Substitutions in an antibody Fv against a Rhodospirillum rubrum DUF3253 domain-containing protein

Target sequence: MPRPLPEARLVRETILDLCRAKGGGKTLCPTDIAKALVREGEDWHPYLAPVRREAFALAKAGEIGVFRKGKPIDPGAAHGVIRLGLPVAAPAEAAEGGEAP

Starting Fv, heavy and light variable domains: VH: QVQLQQSGPELVKPGASVKISCKASGYDISEAWMNWVKQRPGQGLEWIGRISLLFDIINYSEKFKGKATLTADKSSSTAYMHLSSLTSVDSAVYFCARIGGFGSPFSAMDYWGQGTSVTVSS VL: DILLTQSPAILSVSPGERVSLSCRASQSVTNYLHWYQQRTNGSPRPLIKYTSELLSGIPSRFSGSGSGTDFTLNINSVESEDIADYFCQQSRSLPLTFGAGTKLELK

Predicted starting complex, target first:
């Protein structure tokens, strides 16, 4: 039987650990986080929604950055394909959203 | 089924380097984390670091940065640990150990190699 | 670094006794605490993952409990094959750390 989805704290900690382990200037996709949360034989697809939810919460708290095409984006406007990484200081002119799904 | 076979014992002089191999069979080495662990008599177990080919991540314990270098080769299904500038405190048994689960860095180490003894003799 | 303190260091028991091995963390590891057995000249073998989940092939006389900072490995009825060192290990934070172990021996 499939086990229950992981609690929010485990999801947040996995995001933080993998972003930190990846290092500054590098990113991971939500799929990478989902794959790290599953156990042997589990389907990782149901984990994507909790991963995205907790990633946005962490990004709003400033603990991670959300990126599109290598550029940081505002977590409140994040949609479509995103990547996750350590926060960077972003000058206003460096922040770009613009790719629609 | 899963098996980790390590290279044989090493007897070396201070200042030398060694490269320990860990050949994996029964699974795809690129889909699981490989850890390395040191054990000295009476000192217990120390985590050295881990490598994931899936995520392209290598983490080291701060104590082993500059001492250990981790690599892995998917085509030969072999993980490697290089230890440099050996001294007497590096004499130990070294294990490779897989973390179970698909990609999870948090699970237990479910399969261990048989250990590789390194003796640094002055 | 999260320090894991195991007690007792050595535990001498008779066959059939129930034993409890303690592992205390210097800060919360939630349930990211695993237990290993190591026989003389052997490699560590996982017994329990995530505090209480028994690994496949491990006898049901082994069980784990606890949370946060205080964890226990229980052996309901010790058998001669259980003579070994027992280690706890946390995976909550890098670096991964191990306890110093408890040596289980028979009287």
């Amino acid at each position: 039987m499939p086990r229950p989805l992981p609690e929010a704290r485990l999801v947040r900690e996995t995001i933080l650990d993998l972003c930190r382990a990846k290092g500054g200037g590098k990113t991971l996709c939500p799929t990478d986080i989902a794959k790290a949360l599953v156990r042997e034989g589990e389907d990782w697809h149901p984990y994507l929604a909790p991963v995205r939810r907790e990633a946005f919460a962490l990004a709003k708290a400033g603990e991670i950055g959300v990126f599109r095409k290598g550029k940081p984006i505002d977590p409140g406007a994040a949609h479509g394909v995103i990547r996750l990484g350590l926060p960077v200081a972003a000058p206003a002119e460096a922040a770009e959203g613009g790719e629609a799904p | 089924q899963v098996q980790l076979q390590q290279s044989g014992p090493e007897l070396v002089k201070p200042g030398a380097s060694v490269k320990i191999s860990c050949k994996a069979s029964g699974y795809d080495i690129s889909e699981a984390w490989m850890n390395w662990v040191k054990q000295r008599p009476g000192q217990g177990l120390e985590w050295i670091g881990r490598i994931s080919l899936l995520f392209d991540i290598i983490n080291y314990s701060e104590k082993f940065k500059g001492k250990a270098t981790l690599t892995a080769d998917k085509s030969s299904s072999t993980a490697y640990m290089h230890l440099s500038s050996l001294t007497s405190v590096d004499s130990a048994v070294y294990f490779c150990a897989r973390i179970g689960g698909f990609g999870s860095p948090f699970s237990a180490m479910d399969y261990w190699g048989q250990g590789t003894s390194v003796t640094v003799s002055s | 670094d999260i320090l894991l303190t195991q007690s007792p260091a050595i535990l001498s028991v008779s066959p059939g006794e129930r034993v409890s091995l303690s592992c205390r963390a210097s800060q919360s590891v939630t349930n990211y605490l695993h237990w290993y057995q190591q026989r003389t000249n052997g490699s560590p073998r996982p017994l329990i993952k995530y505090t209480s989940e028994l690994l496949s092939g491990i006898p049901s006389r082994f069980s784990g409990s606890g949370s946060g900072t205080d964890f226990t490995l229980n052996i309901n009825s010790v058998e001669s094959e259980d003579i070994a060192d027992y280690f706890c290990q946390q995976s909550r934070s890098l670096p991964l750390t191990f306890g110093a172990g408890t040596k289980l021996e028979l009287k």

The site was mostly helical, running from target R9 to K22 and from D32 to L37, with loop residues such as L28, V38, R39 and E40 alongside. It mixed nonpolar side chains with charges of both signs.

All structures and binding effects here were computed, and none was measured. Numbering is sequential along each chain, and antibody residues are marked heavy or light. Each mutant was built on and compared with the reference, meaning the best design up to that point.

(1) Heavy I57E replaced a CDR-H2 isoleucine that lay against target L18, A21 and K22. In this binder, the substitution sharply reduced predicted binding. The mutant could not be placed reliably on the target. A carboxylate probably suited this largely nonpolar patch poorly, even with a lysine nearby.

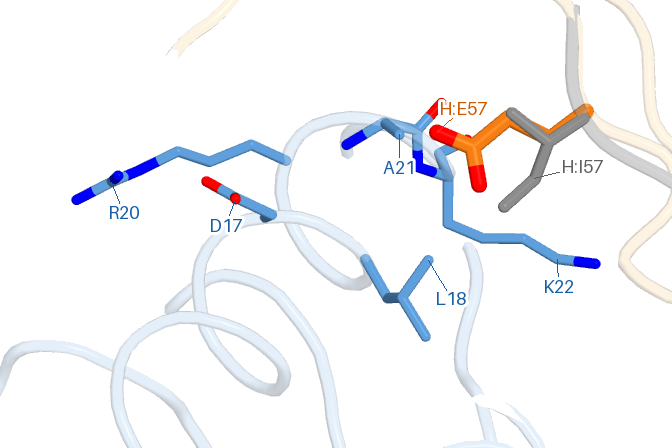
Heavy I57E overlaid on the earlier pose near target L18, A21 and K22, with the old side chain gray, the new one orange and target residues blue. Only one of the repeated predictions is pictured each time, with dashes for its possible hydrogen bonds; some don't hold up in repeat predictions, and the text doesn't count them.

(2) Heavy F106G and light R92N removed a ring resting on target L10 and T14, and an arginine that paired with target E13 while sitting near R9. The modelled interaction lost much of the reference's strength. No dependable pose emerged, and either the missing ring or the missing salt bridge could have been responsible.

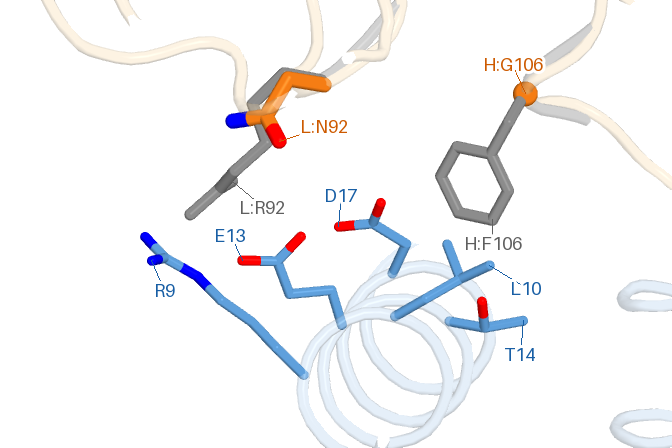
Heavy F106G and light R92N overlaid on the earlier pose near target R9, L10, E13 and T14.

(3) Heavy F55W came with heavy F102Y. Heavy F55 had leaned on target D32 and A36 and made a backbone hydrogen bond to K22, while heavy F102 only grazed target K35 and V38. By the model's reckoning, this was a much weaker binder. Its placement was uncertain. Tryptophan may have been too bulky, but neither substitution was tested alone.

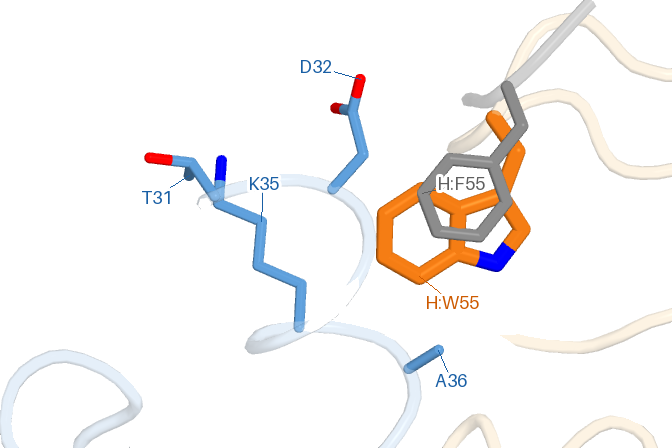
Heavy F55W beside target D32, K35 and A36.

(4) Heavy N59Y, light Y50A and light E53D changed an asparagine that brushed target A21, a tyrosine lying against target R39 and a glutamate salt-bridged to that arginine. What followed was a large predicted impairment, with no trustworthy pose. Shortening both partners of target R39 was a plausible cause, though the new tyrosine could also have contributed.

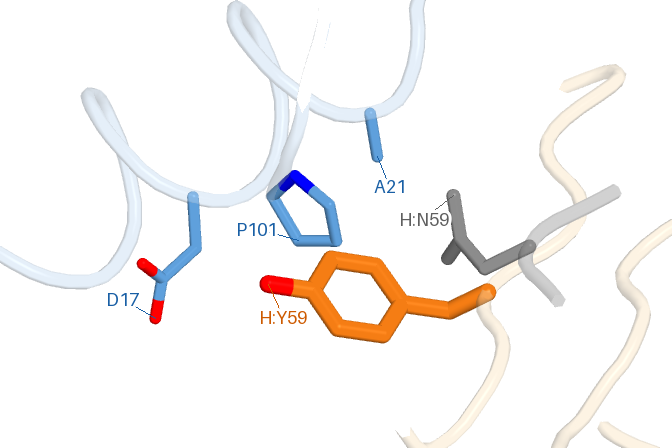
Heavy N59Y near target D17 and A21.

(5) Light R92Q, made alone, took away the charge that lay between target E13 and R9: a worse binder in the prediction. The pose was again unresolved. The salt bridge to target E13 was apparently worth more than any relief from repulsion by R9.

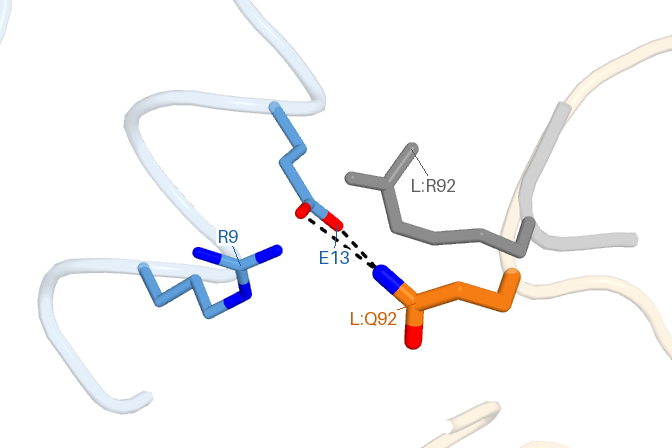
Light R92Q beside target R9 and E13.

(6) Heavy N59H replaced the asparagine at the edge of target A21. It greatly boosted predicted binding, and this mutant became the reference. The histidine hydrogen-bonded to the backbone of target D17, although heavy F106 lost its contact with target T14. The imidazole probably reached a backbone partner that the shorter amide could not.

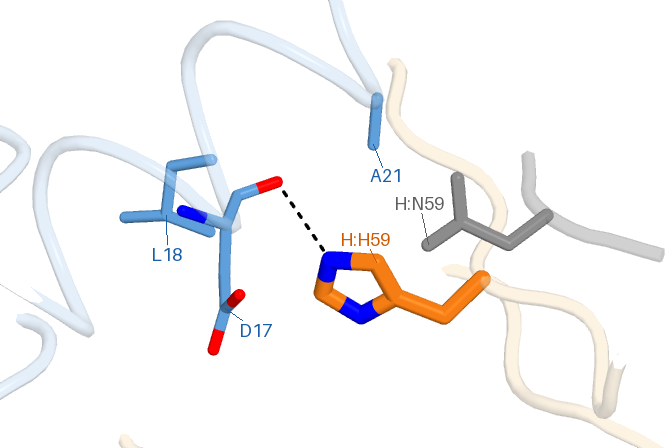
Heavy N59H near target D17, L18 and A21.

(7) Heavy S104W and heavy S107K enlarged two CDR-H3 serines. The first had hydrogen-bonded to the backbone of target A36 and V38, and the second had no persistent contact. The computed interaction fell far below the reference, and no convincing pose was found. Large side chains may have crowded a loop that ran close to the target backbone.

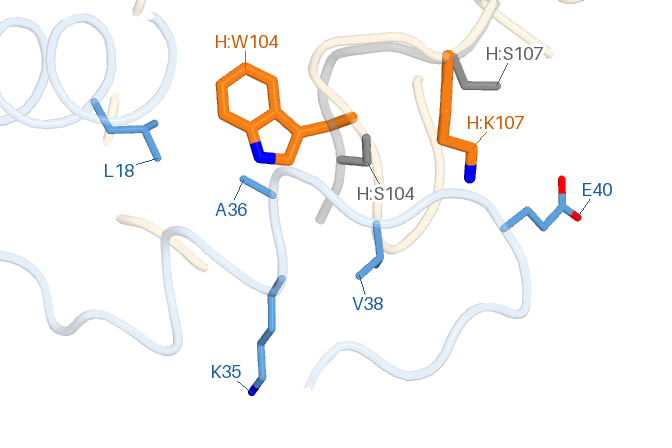
Heavy S104W and heavy S107K near target K35, A36, V38 and E40.

(8) Heavy G101R put an arginine in place of a glycine that skimmed target E40. The model rated it a far weaker binder. The arginine also only skimmed that glutamate and formed no salt bridge. The contacts did not explain the drop, though CDR-H3 may have needed glycine's flexibility or small size.

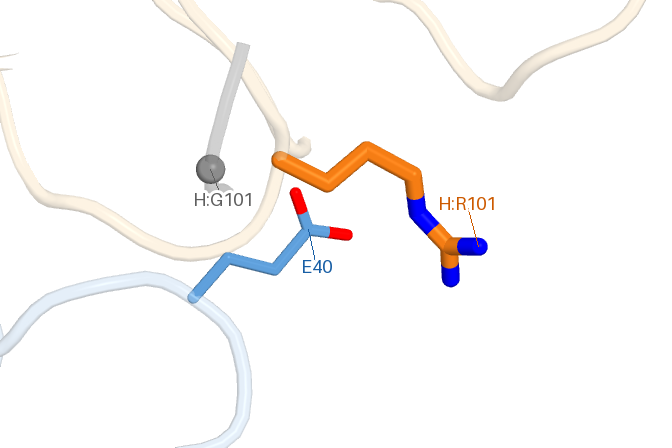
Heavy G101R near target E40.

(9) Heavy G100V, light K49R and light S93T altered a glycine with no steady contact, a framework lysine marginally touching target E40 and a serine marginally touching target E13. Predicted binding was severely impaired. The valine now grazed target E40, the arginine had no lasting partner, and the threonine behaved like the serine. Such small contact changes left the loss unexplained.

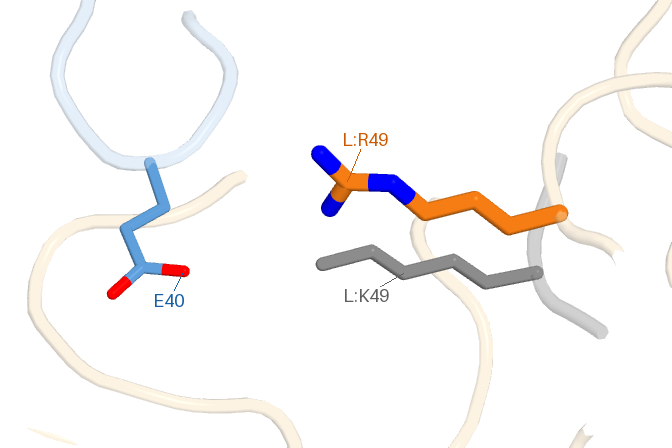
Light K49R near target E40.

(10) Heavy I58Y, at a position only glancing off target A21: no appreciable change in predicted binding. The tyrosine was just as peripheral, so its ring presumably had little to engage. The reference was retained.

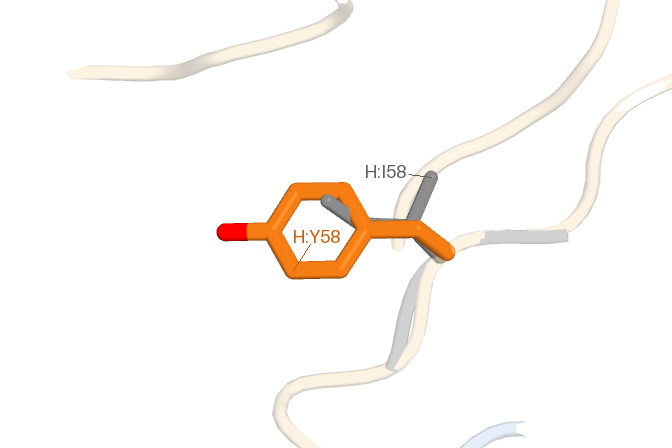
Heavy I58Y, with no target residue close enough to be drawn.

(11) Heavy S104G, heavy S107A and light Y50F removed three hydroxyls. Heavy S104 had bonded to the target backbone at A36 and V38, heavy S107 had lacked a regular partner, and light Y50 had rested on target R39. Together they greatly reduced predicted binding. The complex could not be modelled with confidence, so which hydroxyl mattered remained open.

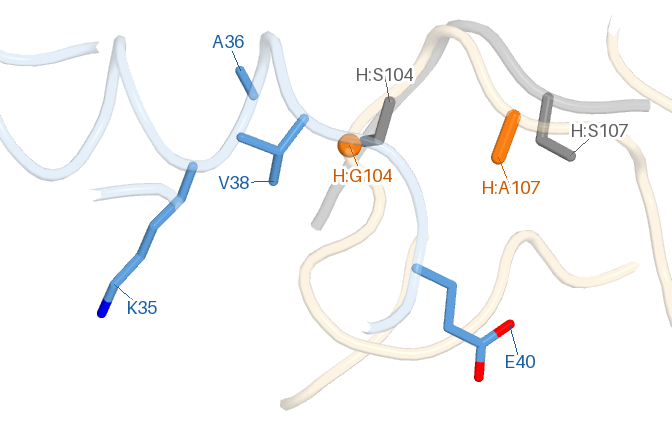
Heavy S104G and heavy S107A near target K35, A36, V38 and E40.

(12) Light Y50Q and light L94K replaced the ring against target R39 and a leucine against target D17. The predicted interaction was much weaker than the reference's. The lysine did form a salt bridge with D17, but the glutamine scarcely reached R39 and the pose shifted. Heavy W33 lost target L18, and heavy H59 lost its hydrogen bond. One new charge pair seemingly could not offset those losses.

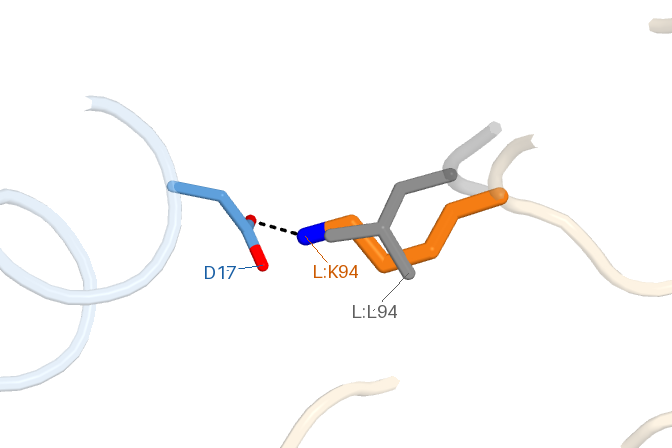
Light L94K beside target D17.

(13) Heavy S104G, now alone, removed the serine side chain next to target A36 and V38. By the model's reckoning, the mutant bound about as well as the reference, which stayed in place. Glycine made a backbone-to-backbone hydrogen bond with target V38, suggesting that the hydroxyl was dispensable. The loss in mutant 11 therefore probably involved heavy S107A, light Y50F or the combination.

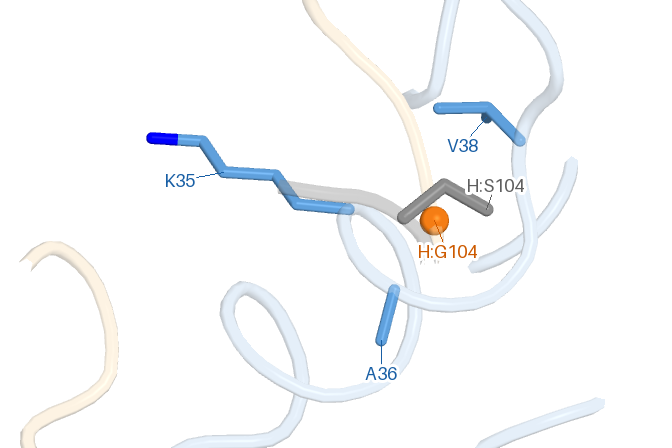
Heavy S104G near target K35, A36 and V38.

(14) Heavy P105I, heavy F106Y and light L94N changed residues lying, respectively, against target A36, against L10 and L37, and against D17. The result was enhanced predicted binding, and all three were carried forward. The isoleucine kept its contact with A36 and added a backbone hydrogen bond to it, plausibly because it has the amide NH that proline lacks. The tyrosine kept both leucine contacts and hydrogen-bonded to target T14. The asparagine bonded to D17, and heavy H59 traded its bond to that residue's backbone for one to its side chain. The credit could not be divided among the three.

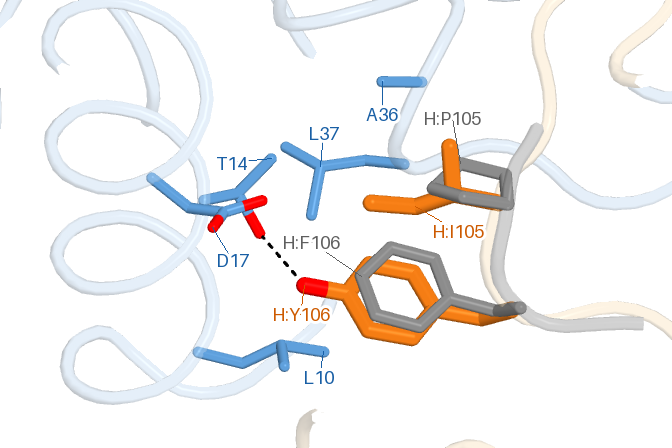
Heavy P105I and heavy F106Y among target L10, T14, A36 and L37.

(15) Heavy I57L, heavy G103D and light T30V changed the isoleucine on target L18, A21 and K22, a glycine brushing target K35 and A36, and a threonine brushing target E7. Predicted binding was essentially unchanged, and none was kept. Leucine preserved all three contacts, consistent with a need for nonpolar bulk there, while the valine had no steady partner. The aspartate bonded to the backbone of target E40 but sat near its negative charge, and heavy H59 lost contacts with target D17. Gains and losses may have cancelled.

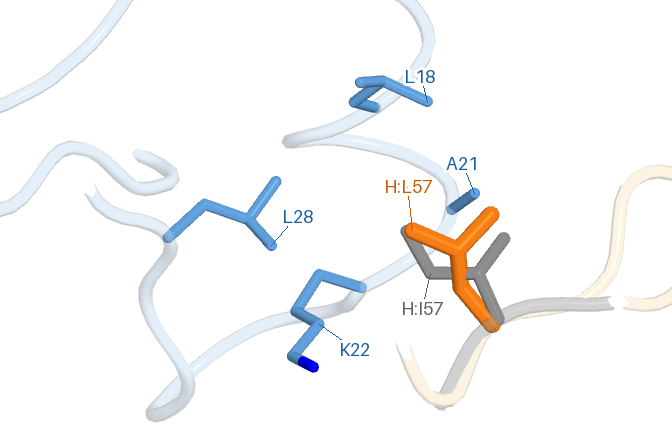
Heavy I57L against target L18, A21, K22 and L28.

(16) Light N31D and light N94L replaced asparagines hydrogen-bonded to target R39 and D17, respectively, the latter restoring the original leucine. The pair improved predicted binding and gave the new reference. The aspartate formed a salt bridge with R39, which gained a contact with light Y32 but lost its bridge to light E53. The leucine settled against D17, heavy H59 regained its bond to the D17 backbone, and heavy I57 reached target L28. Better charge pairing at R39 may have helped, but neither substitution was isolated.

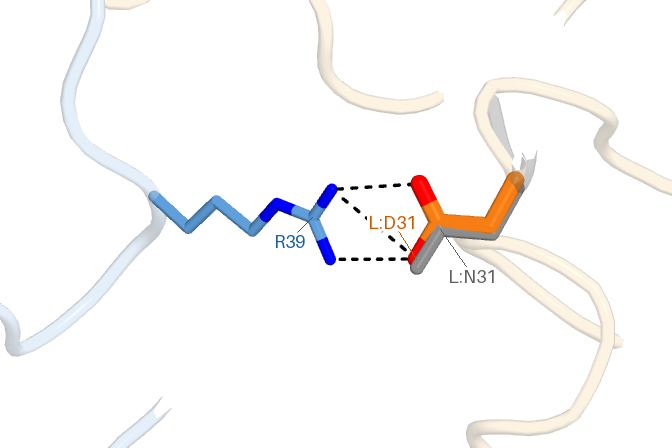
Light N31D beside target R39.

Mutant 16 was the best design overall, with a confidently modelled interface and far better predicted binding than the start. It carried heavy N59H, heavy P105I, heavy F106Y and light N31D.

Final sequence: VH: QVQLQQSGPELVKPGASVKISCKASGYDISEAWMNWVKQRPGQGLEWIGRISLLFDIIHYSEKFKGKATLTADKSSSTAYMHLSSLTSVDSAVYFCARIGGFGSIYSAMDYWGQGTSVTVSS VL: DILLTQSPAILSVSPGERVSLSCRASQSVTDYLHWYQQRTNGSPRPLIKYTSELLSGIPSRFSGSGSGTDFTLNINSVESEDIADYFCQQSRSLPLTFGAGTKLELK

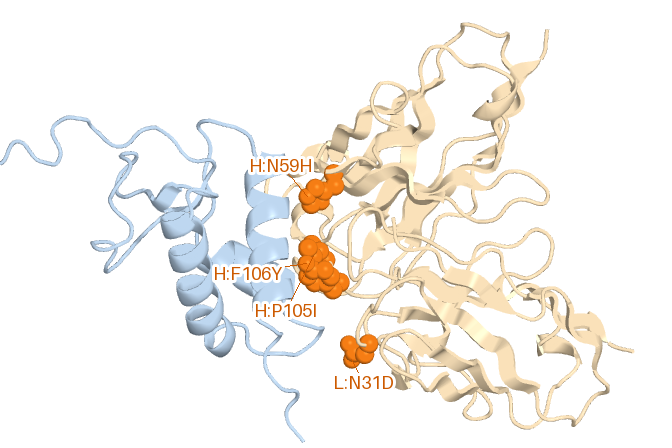
The final complex, with the target pale blue, the binder pale orange and side chains differing from the start shown as orange spheres.

For this target, the predictions favored nonpolar cover over L18, A21 and L28, supplied by heavy W33, heavy F55 and an aliphatic residue at heavy 57. Histidine at heavy 59, bonding to the target D17 backbone, was the only gain traced to a single substitution. In CDR-H3, they favored a small residue at heavy 104, a backbone NH at heavy 105 for target A36, and tyrosine at heavy 106 to cover target L10 and L37 and bond to T14.

Around that core, the preferred design paired light R92 with target E13, light K49 with target E40, and light D31 with target R39, which also lay against light Y32 and Y50. The predictions argued against an acid at heavy 57, arginine at heavy 101 and loss of the charge at light 92. Replacing light Y50, heavy S107 or heavy G100 also looked risky, though those substitutions were only seen in combinations.